A nanobody against the Holliday junction resolvase RuvX

The binder covers a patch of Eubacterium RuvX where strands and loops near the start of the chain lie beside helices from near its end. The patch has a largely nonpolar middle, with charged side chains around the rim. All structures and binding outcomes here come from prediction, and none from experiment.

The target sequence, possibly a single domain of the protein: MKIMSIDYGDVRTGIAISDIRGILASPLCVIKESYQPKLVDKIIELINENKIEKIVIGLPRNMDGSYGYRCDDCRSLGQAISEKINIDIEFEDERLTTVMAHNILSDNNVRGAKRKQTVDAVSAVMILQSYLDKNR

The starting nanobody: QVQLVESGGGLVQAGGSLRLSCAASGITSSISFMGWYRQAPGKERELVAGIITLIGRTYYADSVKGRFTISRDNAKNTVYLQMNSLKPEDTAVYYCAATLFGDPDYYYWGQGTQVTVSS

Residues are numbered sequentially along each chain, not by an antibody scheme. Mutations are always in the binder, and each variant is built on and compared with the running best, initially the starting nanobody.

The first variant combines Y59F and P104R. In CDR2, Tyr59 rests against target Ile23, Leu24 and Arg136, while Pro104 in CDR3 lies on target Ile17, Ser26 and Leu28. Under these mutations, predicted affinity for the target goes down. No reliable pose emerges, so the cause could be the missing hydroxyl, the long charged chain replacing a compact ring, or both. The starting design stays.

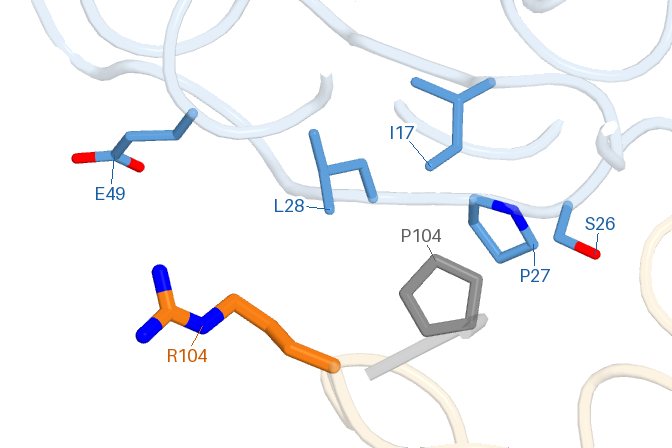
P104R overlaid on the earlier pose near target Ile17, Ser26 and Leu28, with the old side chain gray, the new one orange and target residues blue. Here and below, any dashes link polar atoms that lie close in one sampled model; the text follows the consensus of the predictions, so the two can differ.

Next come L100K and F101P in CDR3. Leu100 has no steady contact, and Phe101 touches target Pro27, Gln117 and Ala121. This variant of the binder gains a great deal of predicted affinity and becomes the running best. Lys100 only grazes target Ser26, and Pro101 keeps just Pro27. However, binder Gly102 gains a backbone hydrogen bond to target Ser26, and framework Tyr37 bonds to target Arg21. Proline may shape the loop to fit the target strand, though the two mutations cannot be credited separately.

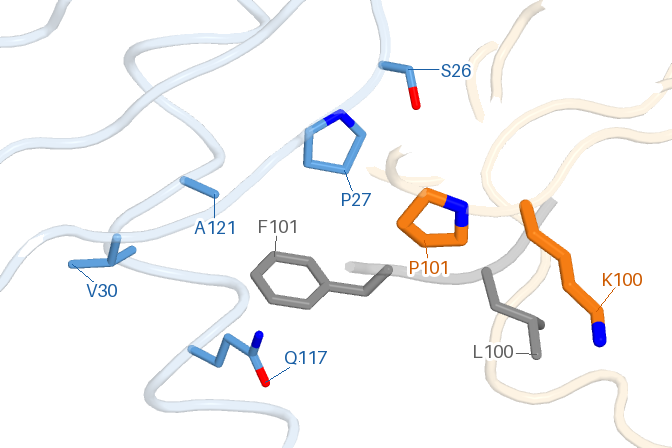
F101P and L100K with target Ser26, Pro27, Gln117 and Ala121.

S30T, L54A and R57K arrive together. Ser30 makes no lasting contact, Leu54 sits among target Pro27, Thr118, Val122 and Val125, and Arg57 forms a salt bridge with target Asp133. With this trio, predicted binding gets worse, and the variant is set aside. Thr30 remains uninvolved and Lys57 keeps the bridge, but Ala54 reaches only Val125. Lost nonpolar packing is the likeliest cost, although hydrogen bonds to target Arg21 also disappear.

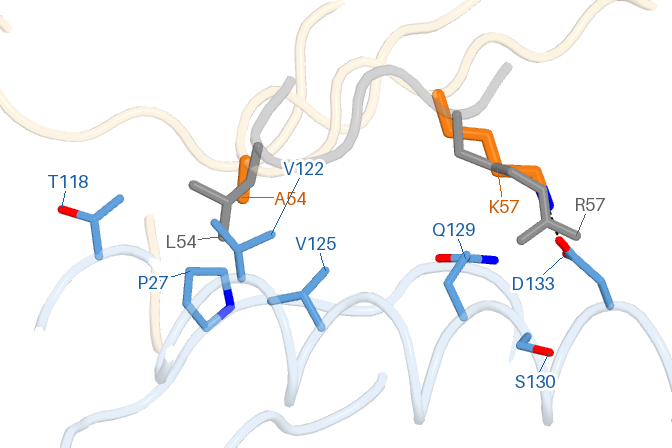
L54A and R57K with target Pro27, Thr118, Val122, Val125 and Asp133.

D103R reverses the charge of a CDR3 residue that only brushes target Ser26. The binder with D103R is predicted to outbind the running best and replaces it. Arg103 brushes the same serine just as lightly, so the contacts do not explain the gain.

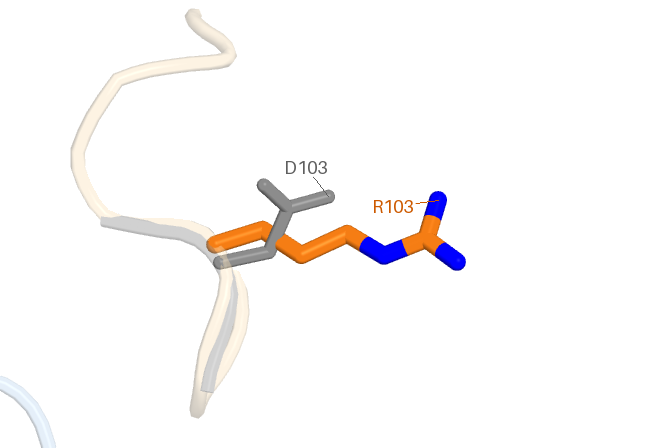
D103R, with no target residue close enough to be drawn.

R57K returns, now with T58P and Y106N. Arg57 leans on target Gln129 and pairs with target Asp133, while Thr58 and Tyr106 have no steady partners. Under these mutations, computed affinity goes up, and all three are carried forward. Lys57 retains the salt bridge without the Gln129 contact, and Pro58 and Asn106 stay clear of the target. Binder Leu54 picks up target Ala121, and Tyr59 picks up target Leu24. CDR2 may be settling more closely, but no single mutation can claim the effect.

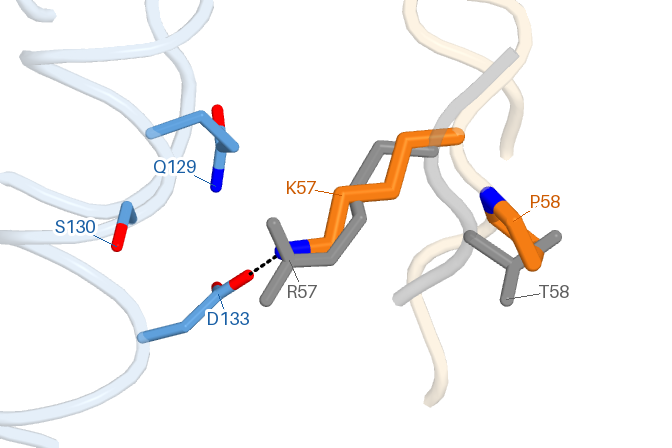
R57K and T58P with target Gln129, Ser130 and Asp133.

The next variant pairs S32T with I55P. Ser32 in CDR1 skims target Ser26 and Pro27, and Ile55 lies along a target helix at Val125, Met126 and Gln129. The variant loses much of its predicted affinity and is dropped. It has no dependable pose. Proline plausibly removes helix packing and distorts the CDR2 turn, though Thr32 may contribute.

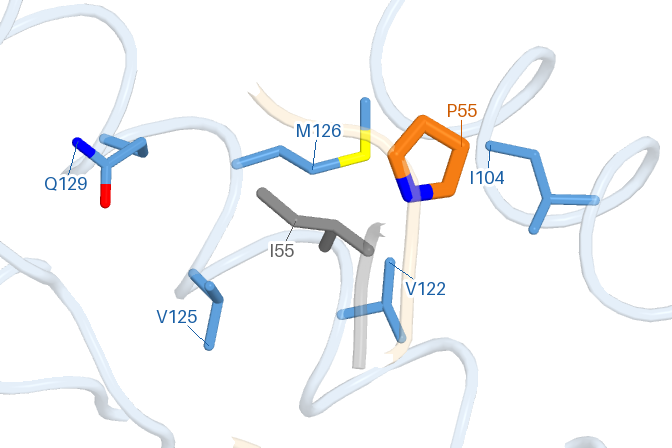
I55P with target Val125, Met126 and Gln129.

F33H and I52K alter two residues that meet target Leu24, with Ile52 also touching target Gln129. When it comes to this pair, modelled binding gets far worse, and neither mutation is kept. The model cannot place the binder with confidence. A polar ring and a charged amine are probably poor substitutes for the close nonpolar fit around the leucine.

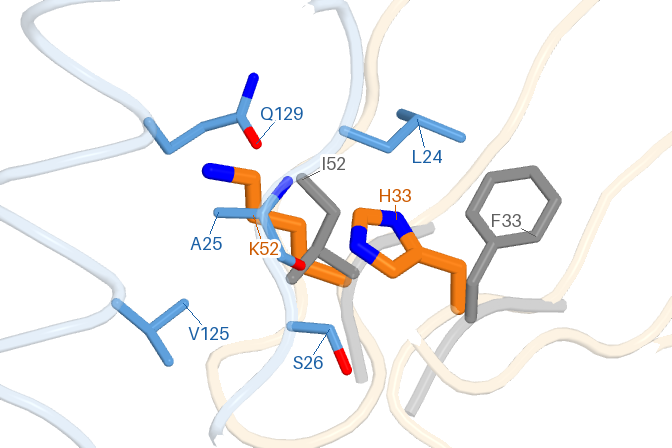
I52K and F33H overlaid on the earlier pose near target Leu24 and Gln129.

G102N adds a side chain to a glycine whose backbone hydrogen bonds to target Ser26 and to the backbone of target Pro27. The binder with G102N is predicted to underperform the running best by a wide margin. Asn102 loses both bonds and only grazes target Ser26, Pro27 and Leu28. A side chain here probably hinders the close backbone approach, so glycine stays.

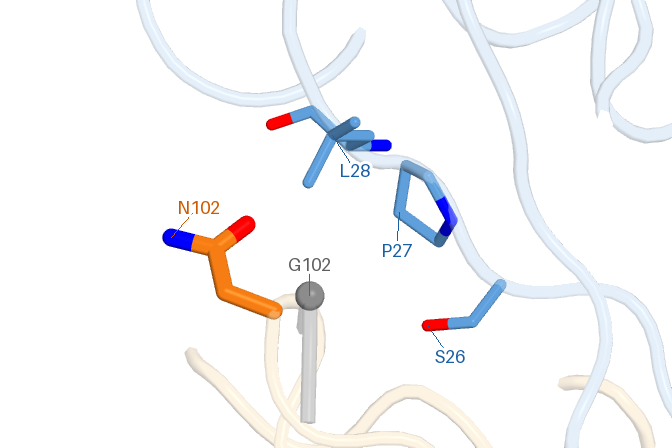
G102N with target Ser26, Pro27 and Leu28.

Y107D replaces a CDR3 tyrosine that lightly touches target Asp19 and Leu24. Under Y107D, expected affinity goes down sharply, and the tyrosine is retained. Asp107 finds no steady partner, binder Gly102 loses its bond to target Ser26, and Pro104 slips off target Ser18 and Asp19. The ring may support the loop's shape, and a new negative charge near Asp19 could add repulsion.

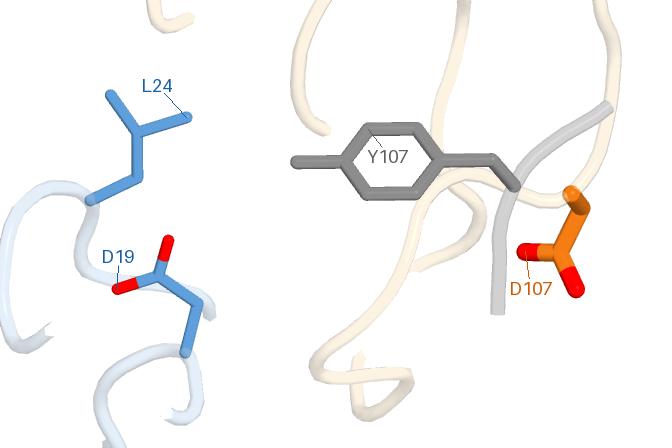
Y107D with target Asp19 and Leu24.

P104Y changes the proline that now nestles against target Ile17, Ser18, Asp19 and Ser26. The P104Y variant loses predicted affinity heavily and is not kept. Tyr104 touches target Asp19, Leu24, Ala25 and Ser26 and hydrogen bonds to the Ala25 backbone. It leaves Ile17 and Ser18, however, and binder Asp105 loses its salt bridge to target Lys2. The new contacts apparently cannot make up for disturbing the loop tip that proline holds in place.

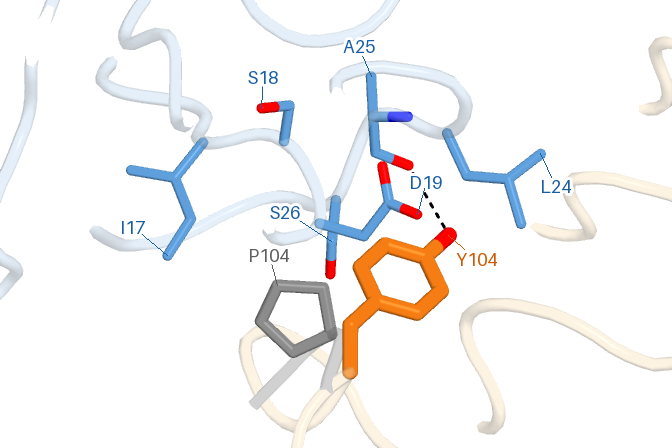
P104Y with target Ile17, Ser18, Asp19, Leu24, Ala25 and Ser26.

I52Y puts an aromatic ring where isoleucine contacts target Leu24 and Gln129. When it comes to I52Y, predicted binding gets much worse, so Ile52 remains. No trustworthy pose is found. Together with the earlier lysine variant, this suggests a space suited to a compact nonpolar side chain.

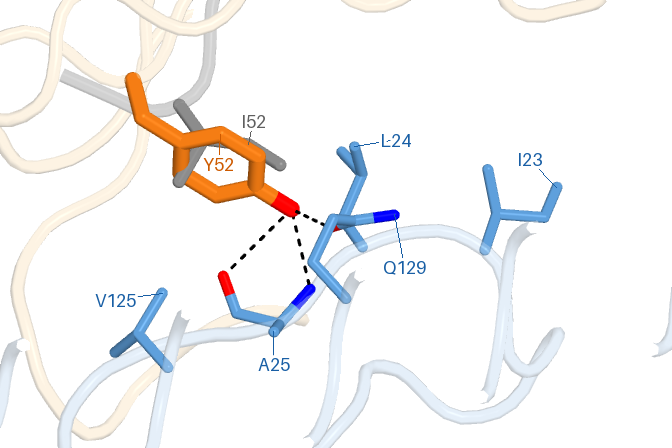
I52Y with target Leu24, Val125 and Gln129.

D105S removes a carboxylate from CDR3. Asp105 forms a salt bridge with target Lys2, rests on target Asp19 and Ile20, and hydrogen bonds to the Ile20 backbone. The binder with D105S falls far short of the running best in the prediction and is discarded. Its placement is uncertain. Serine cannot form the bridge, and that anchor seems to be worth more than relief from the like charge of Asp19.

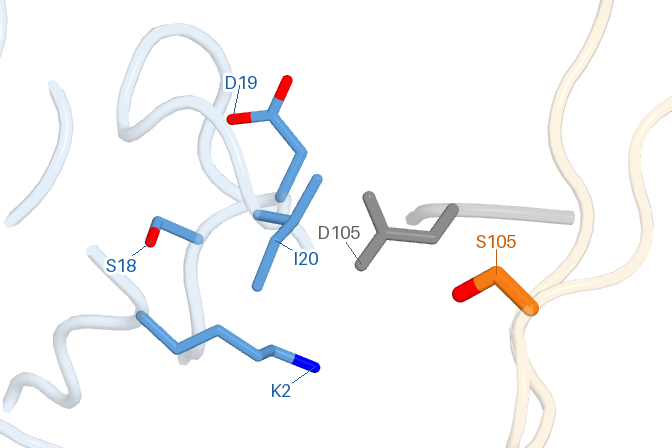
D105S overlaid on the earlier pose near target Lys2, Asp19 and Ile20.

F33V shrinks the CDR1 side chain that lies on target Leu24. Under F33V, computed affinity goes down steeply, and Phe33 stays. There is no convincing pose to inspect. Valine is nonpolar but small, and the earlier histidine is aromatic but polar, so the position appears to need both size and nonpolar character.

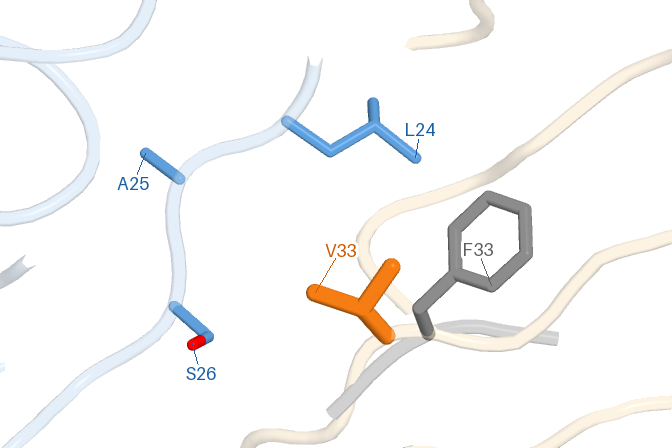
F33V with target Leu24, Ala25 and Ser26.

G102S places a small side chain on the glycine that bonds to target Ser26 and Pro27. The G102S variant loses a large amount of predicted affinity and is set aside. Ser102 keeps the backbone bond to Pro27 but loses the one to Ser26. New hydrogen bonds from binder Ser32 to target Ser26 and from binder Asn74 to target Asn108 do not compensate. As with asparagine, the loop probably needs glycine's small size or backbone freedom.

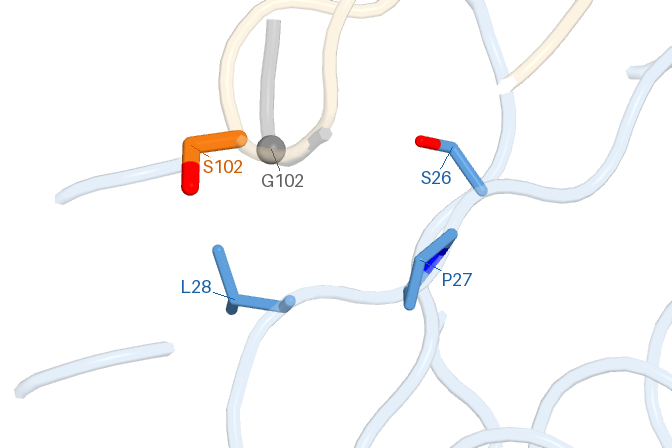
G102S with target Ser26, Pro27 and Leu28.

L54I, I55L and Y107L come as a set. Leu54 contacts target Pro27, Ala121, Val122 and Val125, Ile55 contacts target Val125, Met126 and Gln129, and Tyr107 skims target Asp19 and Leu24. With these three, modelled binding gets worse, and the running best stands. Ile54 keeps the same partners, but Leu55 loses Gln129 and Leu107 has no steady contact. Binder Pro101 also leaves target Pro27, although Tyr59 gains a hydrogen bond to target Arg136. Shape seems to matter even among nonpolar residues, but the cost cannot be assigned to one mutation.

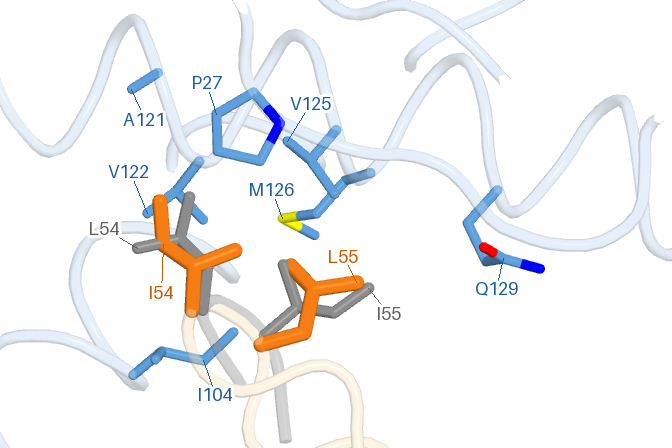
L54I and I55L with target Pro27, Val122, Val125, Met126 and Gln129.

P101D replaces the proline that sits against target Pro27. The binder with P101D is expected to underperform the running best badly and is not adopted. Asp101 only brushes target Ser26, Pro27 and Leu28. Despite some new packing nearby, binder Gly102 loses its bond to Ser26, a bond also absent with the original phenylalanine. This supports the idea that proline positions the neighboring backbone.

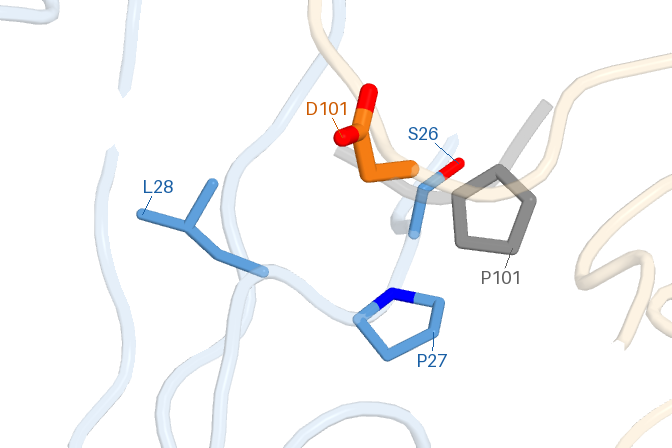
P101D with target Ser26, Pro27 and Leu28.

P104G removes the ring that contacts target Ile17, Ser18, Asp19 and Ser26. Under P104G, predicted affinity goes down greatly, and proline is kept. The binder has no well-defined pose. Since the arginine and tyrosine variants also fare worse, the site probably rewards proline's combination of compact packing and rigidity.

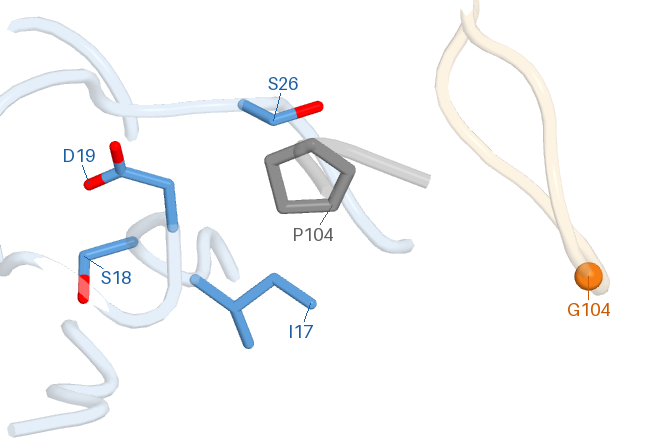
P104G overlaid on the earlier pose near target Ile17, Ser18, Asp19 and Ser26.

The best design overall carries R57K, T58P, L100K, F101P, D103R and Y106N. It is predicted to bind far better than the starting nanobody, with a confidently modelled interface.

Its sequence: QVQLVESGGGLVQAGGSLRLSCAASGITSSISFMGWYRQAPGKERELVAGIITLIGKPYYADSVKGRFTISRDNAKNTVYLQMNSLKPEDTAVYYCAATKPGRPDNYYWGQGTQVTVSS

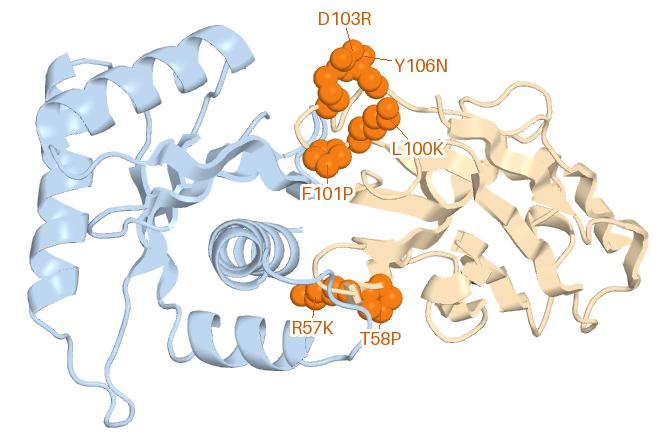
The final complex, with the target pale blue, the binder pale orange and the side chains that differ from the start as orange spheres.

Against this target, the predictions favor a precisely shaped CDR3. Pro101 lies on target Pro27, Gly102 offers its backbone to target Ser26 and Pro27, Pro104 fits against target Ile17, Ser18 and Asp19, and Asp105 pairs with target Lys2. Tyr107 is favored despite its light contact, as is arginine over aspartate at binder position 103.

They also favor well-fitted nonpolar side chains in the middle. Phe33 and Ile52 surround target Leu24 along with Leu47 and Tyr59, while Leu54 and Ile55 cover the target helix around Val122, Val125 and Met126. At the rim, a positive residue at binder position 57 meets target Asp133, and framework Asp62 pairs with target Arg136, though neither charge is tested by removal.

The changes to avoid, by these predictions, are adding a side chain at binder position 102, replacing Pro101 or Pro104, removing the charge at 105, adding an acid at 107, and making the residues around target Leu24 smaller, bulkier or more polar.